Mutational analysis of a minibinder against a Sphaerotilaceae general stress protein

The surface that the binder covers on the general stress protein from Sphaerotilaceae is built largely of β-strands, whose aromatic and aliphatic side chains lie among polar and charged groups, with loops and helical segments alongside. The binder is a helical miniprotein of 72 residues that ends in a loop. Structures and outcomes alike are computed here, not measured by experiment.

Target sequence: MNTPAQDLTPTHPDRDNADVRHDLAGDDAVTKIREVVDKAETCFLVTQGGVRPMGVRECDERGAIWFLSDKHSNKNAQIEADGQVELYFQASEHSGFLHLSGHAIVLHDKALIEKLWTPLARVWFQGGKDDPCISVIRVFPTQGQYWDNKHGDAVAGVKMLIGAALGKQFDDGEIGNLKP

Starting binder: SVLDRIEAAAANPDELEAAKELNRIMEEDDREVAEIMRSGLAKGYSPRQVFSAFYRANKILVENGYISDKGN

In silico complex, binder last:
Amino acid sequence: MNTPAQDLTPTHPDRDNADVRHDLAGDDAVTKIREVVDKAETCFLVTQGGVRPMGVRECDERGAIWFLSDKHSNKNAQIEADGQVELYFQASEHSGFLHLSGHAIVLHDKALIEKLWTPLARVWFQGGKDDPCISVIRVFPTQGQYWDNKHGDAVAGVKMLIGAALGKQFDDGEIGNLKP
Amino acid sequence: SVLDRIEAAAANPDELEAAKELNRIMEEDDREVAEIMRSGLAKGYSPRQVFSAFYRANKILVENGYISDKGN
């Protein structure tokens, strides 16, 4: 009897057989990140303690992603304990997926809060831009992956409804790593 | 398992009720949901398939007034 290393199976067929690999680095990676983030406007923020939906306030020219956040929230405490985070974006119902790994910090700079403020945030911050509970989260992405479906809604034949998410996906778009 | 519960919820043809259950799973077991999003190897699902289910669920709930954007 031997104790071999885990047998590495081939990559998942529906990802590898149809995709064109196009890795992006530097400014090209930042451009792709900003493109997806601007279309998606929201994401799921993964901290060491969990995941929650988040609305993006800005994705800047260096690819950093900015949020408003309640300074007393569990996510802030989790980021302060461990700033390694992930973000998941989807730009449309069927395409424009982005996964980012990066480093988050919490900031309390009033000028940043005023820059990032939107009247729509009054739902969470009833004191307006001067609400004492407002903080800023900045995520600087360090790596990621993107999935562009070059056919767009042409893959609508694969149901992307909640029930159809269990089916095999058709991936005939462009996929690649991001190193911003 | 949490993935089994996600699968069962996603099989509900009532999209609003499926979305409510998916949101409840995320609220109750968000660490495990995060691990599932990060890994595509369990049961052959990709992070993209699992993420899209939660993306759609959140969109449905917001459109029906059940949750607001949690961007705080």
């Amino acid at each position: 009897m031997n104790t071999p290393a885990q047998d590495l199976t081939p990559t998942h067929p529906d990802r590898d057989n149809a995709d064109v690999r196009h890795d992006l680095a530097g400014d090209d990676a930042v451009t792709k990140i900003r493109e997806v983030v601007d279309k998606a406007e929201t994401c799921f923020l993964v901290t060491q303690g969990g995941v929650r939906p988040m609305g993006v306030r800005e994705c800047d020219e260096r690819g950093a992603i900015w949020f408003l956040s309640d300074k007393h929230s569990n996510k802030n405490a989790q980021i302060e304990a461990d700033g390694q985070v992930e973000l998941y974006f989807q730009a449309s119902e069927h395409s424009g997926f982005l996964h980012l790994s990066g480093h988050a910090i919490v900031l309390h700079d009033k000028a940043l809060i005023e820059k990032l403020w939107t009247p729509l945030a009054r739902v969470w911050f009833q004191g307006g831009k001067d609400d004492p509970c407002i903080s800023v989260i900045r995520v600087f992405p360090t790596q990621g992956q993107y999935w562009d479906n070059k056919h767009g809604d042409a893959v609508a034949g694969v149901k992307m409804l909640i029930g159809a998410a269990l089916g095999k996906q058709f991936d005939d778009g462009e996929i690649g790593n991001l190193k911003p | 398992s949490v993935l089994d519960r996600i699968e069962a919820a996603a099989a509900n043809p009532d999209e609003l009720e499926a979305a409510k259950e998916l949101n409840r799973i995320m609220e109750e077991d968000d660490r495990e949901v995060a691990e599932i999003m990060r890994s595509g190897l369990a049961k052959g699902y990709s992070p993209r398939q699992v993420f899209s289910a939660f993306y759609r669920a959140n969109k449905i709930l917001v459109e029906n007034g059940y949750i607001s954007d949690k961007g705080n």

In the starting model, the binder's third helix lies against target Gly50 and Val51, and its Arg38 forms a salt bridge with target Glu86. Binder Met26, on the second helix, joins Phe51 and Phe54 of the fourth around target Phe44, while the terminal loop reaches target Trp124 and Lys75. Each step mutates the baseline, the best design so far, and is carried forward only if it is predicted to improve on it.

The first step, Ser68Phe, looks like an upgrade in silico. The serine in the binder's terminal loop rests against target Trp124, whereas the phenylalanine lies on target Pro53 and hydrogen-bonds to Trp124 through its backbone. Aromatic rings pair well with proline, which may explain part of the gain. The binder also shifts, bringing its Ile67 onto Trp124 and its Lys70 into a salt bridge with target Asp70. This design becomes the baseline.

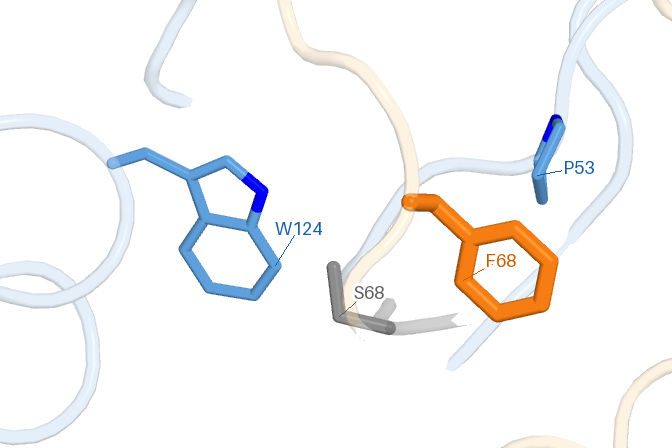
Ser68Phe beside target Pro53 and Trp124, with the old side chain in gray, the new one in orange and target residues in blue. Only one of the repeated predictions is pictured each time, with dashes for its possible hydrogen bonds; only those that persist from model to model count as bonds in the text.

The pair Met37Tyr and Phe54Tyr is predicted to weaken binding greatly. Both positions, on the third and fourth helices, still touch target Phe44, and Tyr37 adds target Tyr88. However, the binder moves, and its Ser52 and Phe68 lose their hydrogen bonds to the target. New hydroxyl groups may be hard to accommodate on this nonpolar patch, though neither mutation can be singled out.

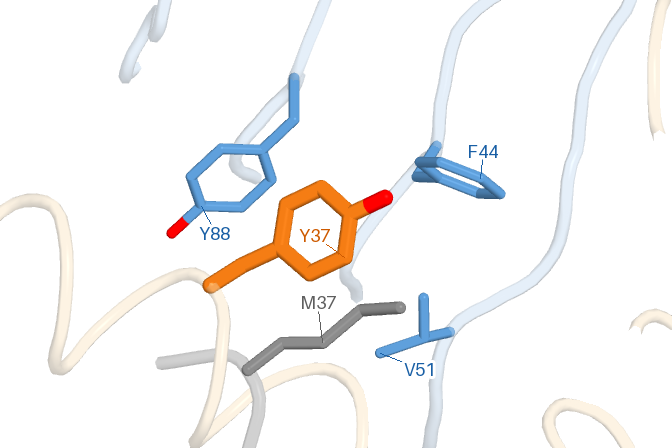
Met37Tyr with target Phe44, Val51 and Tyr88.

Under Asp30Ser and Phe68Asp, modelled binding is much worse. On the third helix, Ser30 keeps the hydrogen bond to the backbone of target Val51 but gives up the salt bridge to target Arg52. Binder Asp68 touches target Trp124 and no longer covers Pro53. Replacing the ring with a charge is a plausible cost, but the two effects are not separated here.

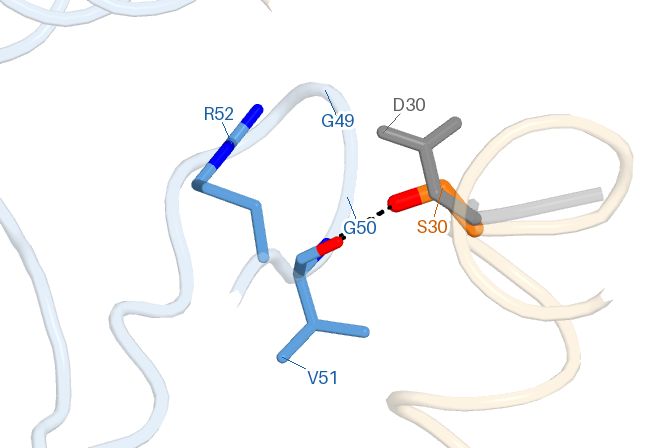
Asp30Ser with target Gly49, Gly50, Val51 and Arg52.

Met37Leu gives a binder computed to be on par with the baseline. The methionine contacts target Phe44, while the leucine leans on target Tyr88 and makes a backbone hydrogen bond to it. One aromatic partner apparently substitutes for the other, and the methionine stays.

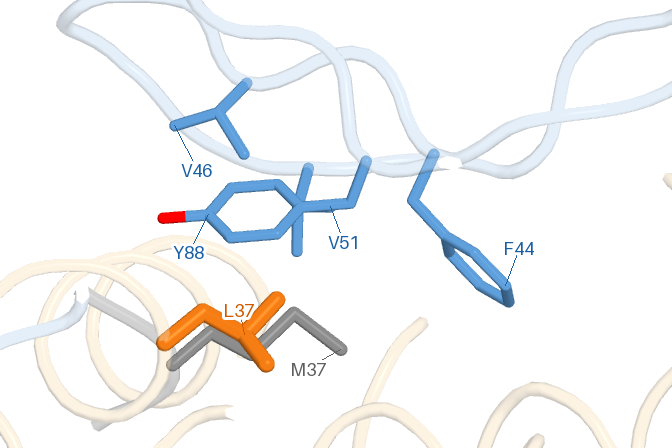
Met37Leu among target Phe44, Val46, Val51 and Tyr88.

Phe54Ala is classed by the prediction as strongly affinity-reducing. It removes a fourth-helix ring that sits against target Phe44, and the mutant can no longer be placed reliably on the target. No new contacts can therefore be read, but the result suggests that this aromatic pairing helps to seat the binder, or that the ring supports the binder's own fold.

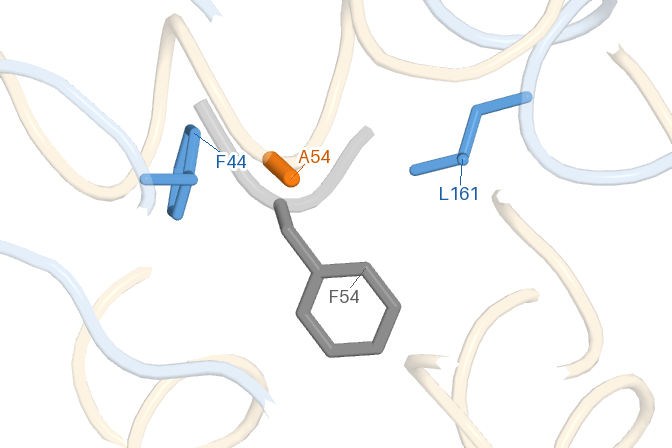
Phe54Ala with target Phe44 and Leu161.

The Arg38His mutant looks like a large setback in the model. From the third helix, arginine lies along target Glu86 and pairs with its charge. Histidine, shorter and mostly neutral, finds no lasting partner, and the displaced binder also loses the hydrogen bond from its Asp30 to target Val51. The salt bridge probably helps to hold this helix in position.

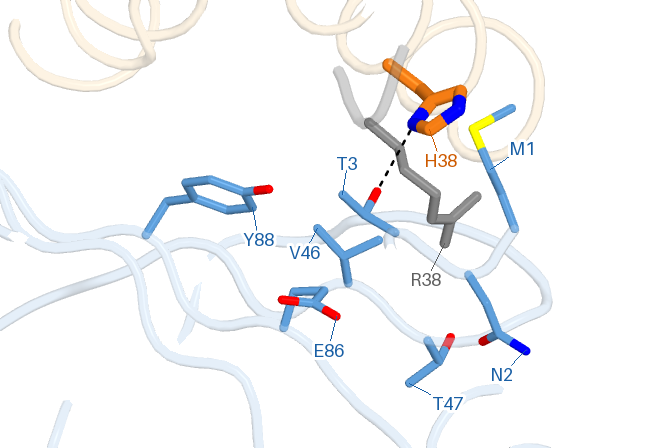
Arg38His with target residues including Val46, Glu86 and Tyr88.

Checked in silico, Asp30Ser with Lys70Phe appears to be an upgrade. In the terminal loop, Phe70 forfeits the lysine's salt bridge to target Asp70, yet still touches that residue and Trp124 and extends over target Leu68, Ser69 and Phe125. Binder Ser30 again keeps its hydrogen bond to target Val51 without the bridge to Arg52. Burial of the ring among nonpolar side chains is a reasonable explanation, although neither mutation is tested alone. Both join Phe68 in the baseline.

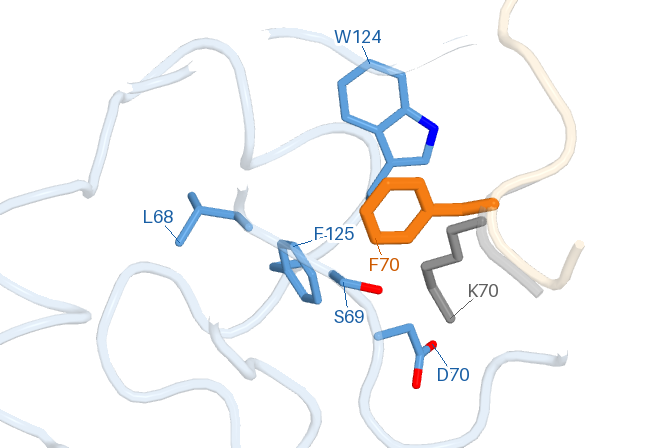
Lys70Phe with target Leu68, Ser69, Asp70, Trp124 and Phe125.

Together, Gln49Leu and Tyr55Leu on the fourth helix are predicted to weaken binding sharply. Position 49 only grazes the target loop around Leu161 and Ala165, before and after. Binder Leu55 retains target Gln90 but exchanges Ser92 for Phe44, and binder Arg48 loses its hydrogen bond to the backbone of target His94. These modest changes do not clearly account for so large a loss.

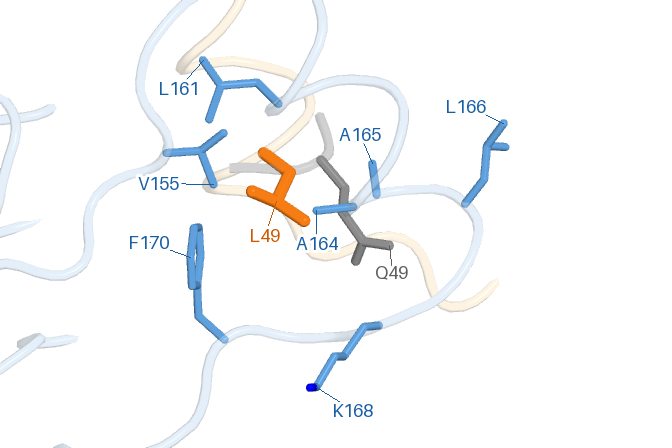
Gln49Leu near target residues including Leu161, Ala164, Ala165 and Leu166.

With Ile67Val, predicted binding is essentially unaffected. The shortened loop residue moves from target Trp124 to the adjacent Val123, and binder Phe68 loses its backbone hydrogen bond to Trp124 while new contacts form elsewhere. The isoleucine's extra carbon seems dispensable, but removing it gains nothing.

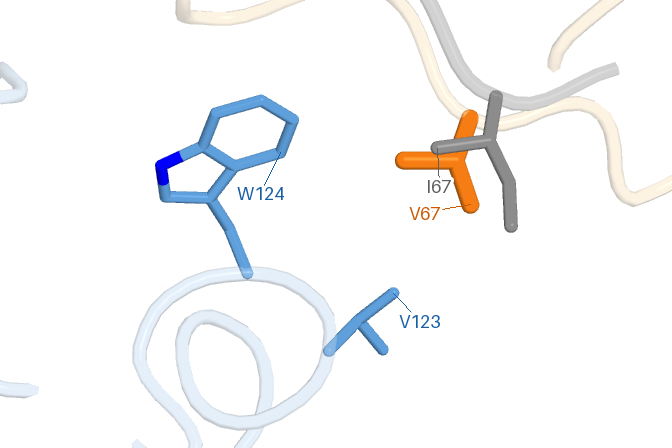
Ile67Val beside target Val123 and Trp124.

Combining Met26Ala with Pro47Glu yields a binder expected to be far looser than the baseline. Methionine covers target Phe44 and Val51, whereas alanine scarcely reaches the valine. On the fourth helix, proline sits against target Phe97 and Trp147, whereas glutamate only brushes target Tyr88 and His99. Each mutation removes nonpolar packing from the strands, so either or both could be responsible.

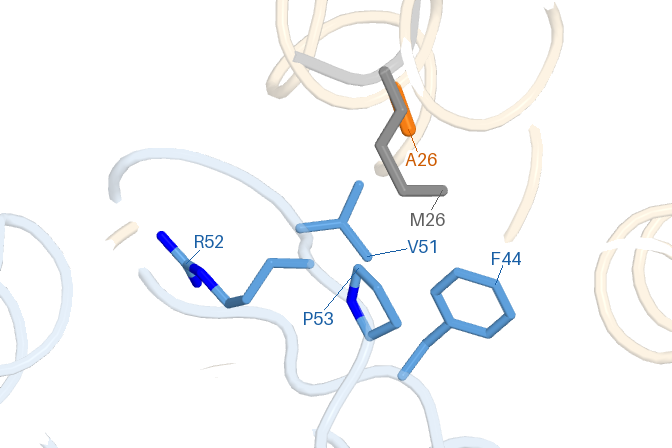
Met26Ala with target Phe44, Val51, Arg52 and Pro53.

The calculation classes Asn23Trp as strongly affinity-reducing. This second-helix asparagine has no stable contact with the target, yet with tryptophan the model finds no dependable arrangement of the complex. The contacts offer no explanation, though the bulky ring might disturb the packing of the binder's helices.

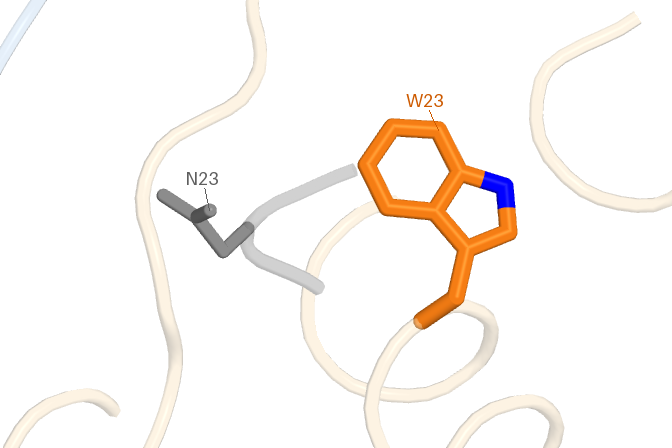
Asn23Trp laid onto the earlier design's pose, with no target residue close enough to be drawn.

The Tyr55Lys mutant looks like an even trade in the model. Tyrosine lies against target Gln90 and Ser92, while lysine, in a shifted pose, hydrogen-bonds to target Thr42 and the backbone of Gln90. Polar bonds can evidently stand in for the ring on this polar stretch, perhaps helped by new contacts from binder Glu15 to target Leu161 and Ile162. The baseline keeps its tyrosine.

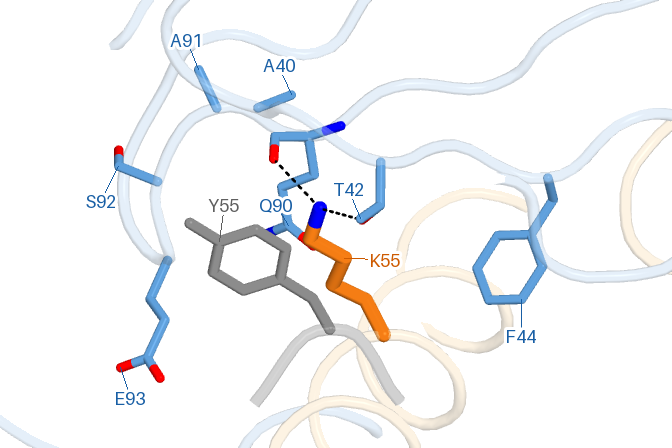
Tyr55Lys with target residues including Thr42, Gln90 and Ser92.

Examined in silico, Arg31Ile looks like a downgrade. Either side chain touches target Gly49 from the third helix, but the binder shifts and its Leu41 leaves target Tyr88, His99 and Trp147. The local contact does not explain the decline. One possibility is that β-branched isoleucine suits the helix less well than arginine does.

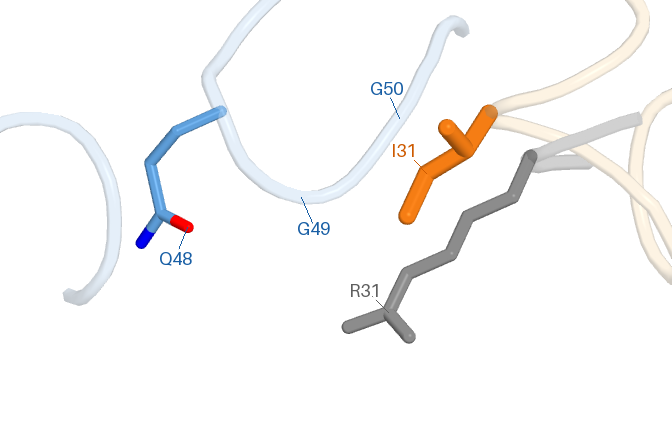
Arg31Ile beside target Gln48, Gly49 and Gly50.

Pro47Met is predicted to leave binding about unchanged. Methionine keeps target Trp147 and trades Phe97 for Tyr88, so a nonpolar side chain still covers this aromatic patch. Binder Leu41 loses the same partners as in the preceding step, while binder Glu15 gains target Leu161 and Ile162, which suggests that the loss at Leu41 can be offset. The proline is retained.

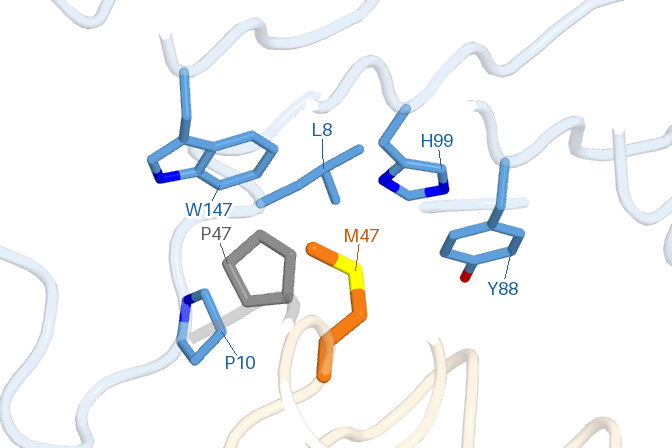
Pro47Met, with the old binder laid onto the new pose, near target residues including Tyr88, His99 and Trp147.

Under Phe68Tyr and Phe70Trp, computed binding stays much the same. Binder Tyr68 reproduces both the contact with target Pro53 and the backbone hydrogen bond to Trp124. Binder Trp70 holds on to target Ser69, Trp124 and Lys75, though not Leu68, Asp70 or Phe125. The loop appears to accept other aromatic rings without benefiting, and both phenylalanines remain.

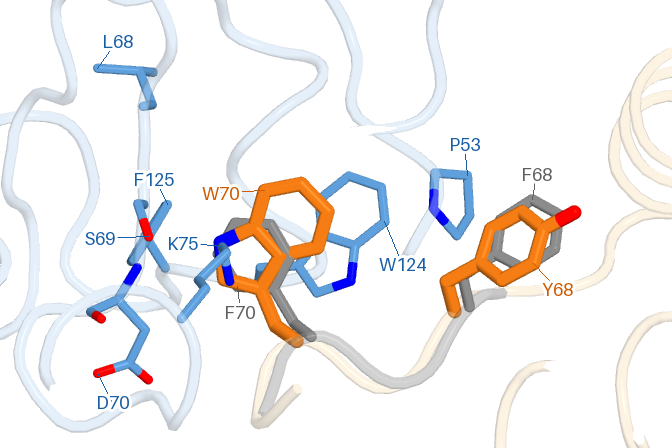
Phe70Trp and Phe68Tyr with target residues including Pro53, Ser69, Lys75 and Trp124.

Ala34Leu with Arg56Gln produces a binder predicted to be much looser than the baseline. Leu34 meets the same target residues as alanine, Val46 and Val51, but its neighbours Ser30, Arg31 and Met37 lose packing against the target, as though the larger side chain propped the third helix away. On the fourth helix, Gln56 gives up the arginine's marginal contact with target Glu93. Crowding is a plausible cause, but the lost charge may also matter.

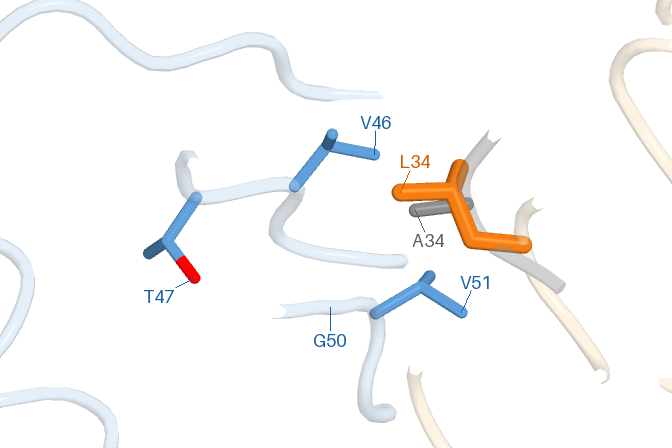
Ala34Leu with target Val46, Thr47, Gly50 and Val51.

The combination of Tyr55Pro and Ile67Phe is computed to be strongly affinity-reducing. Pro55 keeps target Gln90 but not Ser92, and Phe67 leaves target Trp124 for target Thr42, Met54 and Gly55. As the binder moves, its Arg38 loses the salt bridge to target Glu86. Proline may distort the fourth helix and the new ring may redirect the loop, but their shares cannot be told apart.

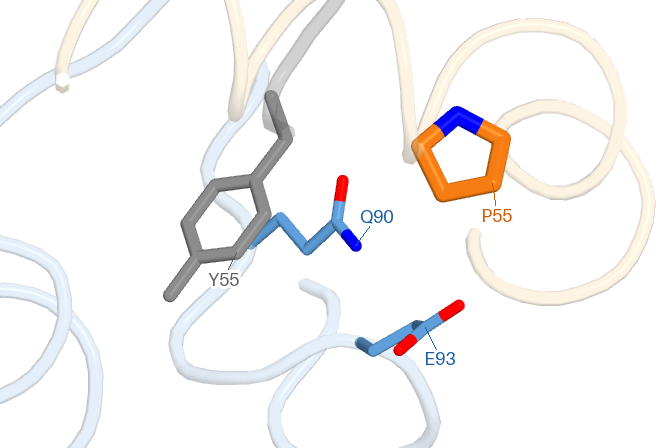
Tyr55Pro, with the old binder laid onto the new pose, beside target Gln90 and Glu93.

The Asp4Thr mutant looks neither better nor worse in the prediction. Neither side chain makes a persistent contact from this site on the first helix, which is consistent with its having little role at the interface. The aspartate stays.

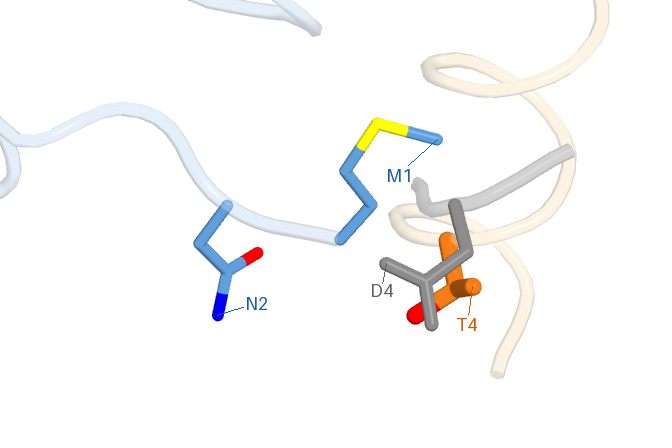
Asp4Thr with target Met1 and Asn2.

The best design overall is thus that of the seventh step, carrying Asp30Ser, Ser68Phe and Lys70Phe. It is predicted to bind far better than the starting design, and its interface is modelled with confidence.

Final binder: SVLDRIEAAAANPDELEAAKELNRIMEEDSREVAEIMRSGLAKGYSPRQVFSAFYRANKILVENGYIFDFGN

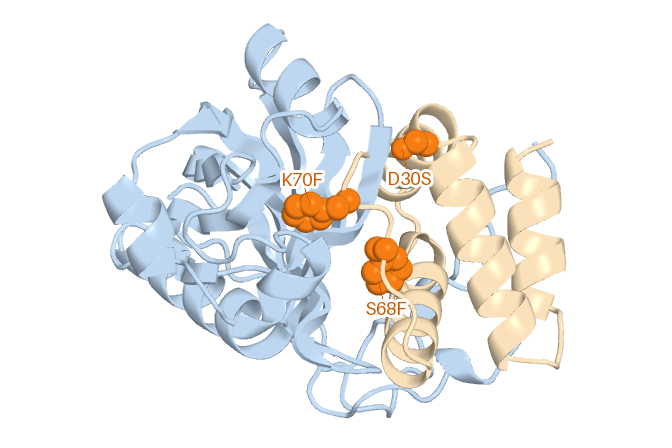
The whole final complex, with the target in pale blue, the binder in pale orange and the side chains that differ from the start as orange spheres.

The predictions favor a binder that covers the target's strands with nonpolar side chains and adds aromatic rings from its terminal loop. Binder Met26 and Phe54 meet target Phe44, while binder Met37, Leu41, Pro47 and Phe51 cover the patch around target Tyr88, Phe97 and Trp147, with leucine tolerated at 37 and methionine at 47. In the loop, rings are favored at binder position 68, against target Pro53, and at 70, beside target Trp124. Among polar groups, the models favor a long cationic side chain at binder position 38, facing target Glu86. They accept serine at binder position 30, bonded to the backbone of target Val51, and either tyrosine or lysine at 55.

The same predictions argue against alanine at binder position 54, histidine at 38, tryptophan at 23 and, less strongly, isoleucine at 31. Paired mutations give more tentative warnings against shortening Met26, enlarging Ala34, placing an acid at 47 or 68, and introducing tyrosines at 37 and 54, leucines at 49 and 55, or proline at 55 with phenylalanine at 67.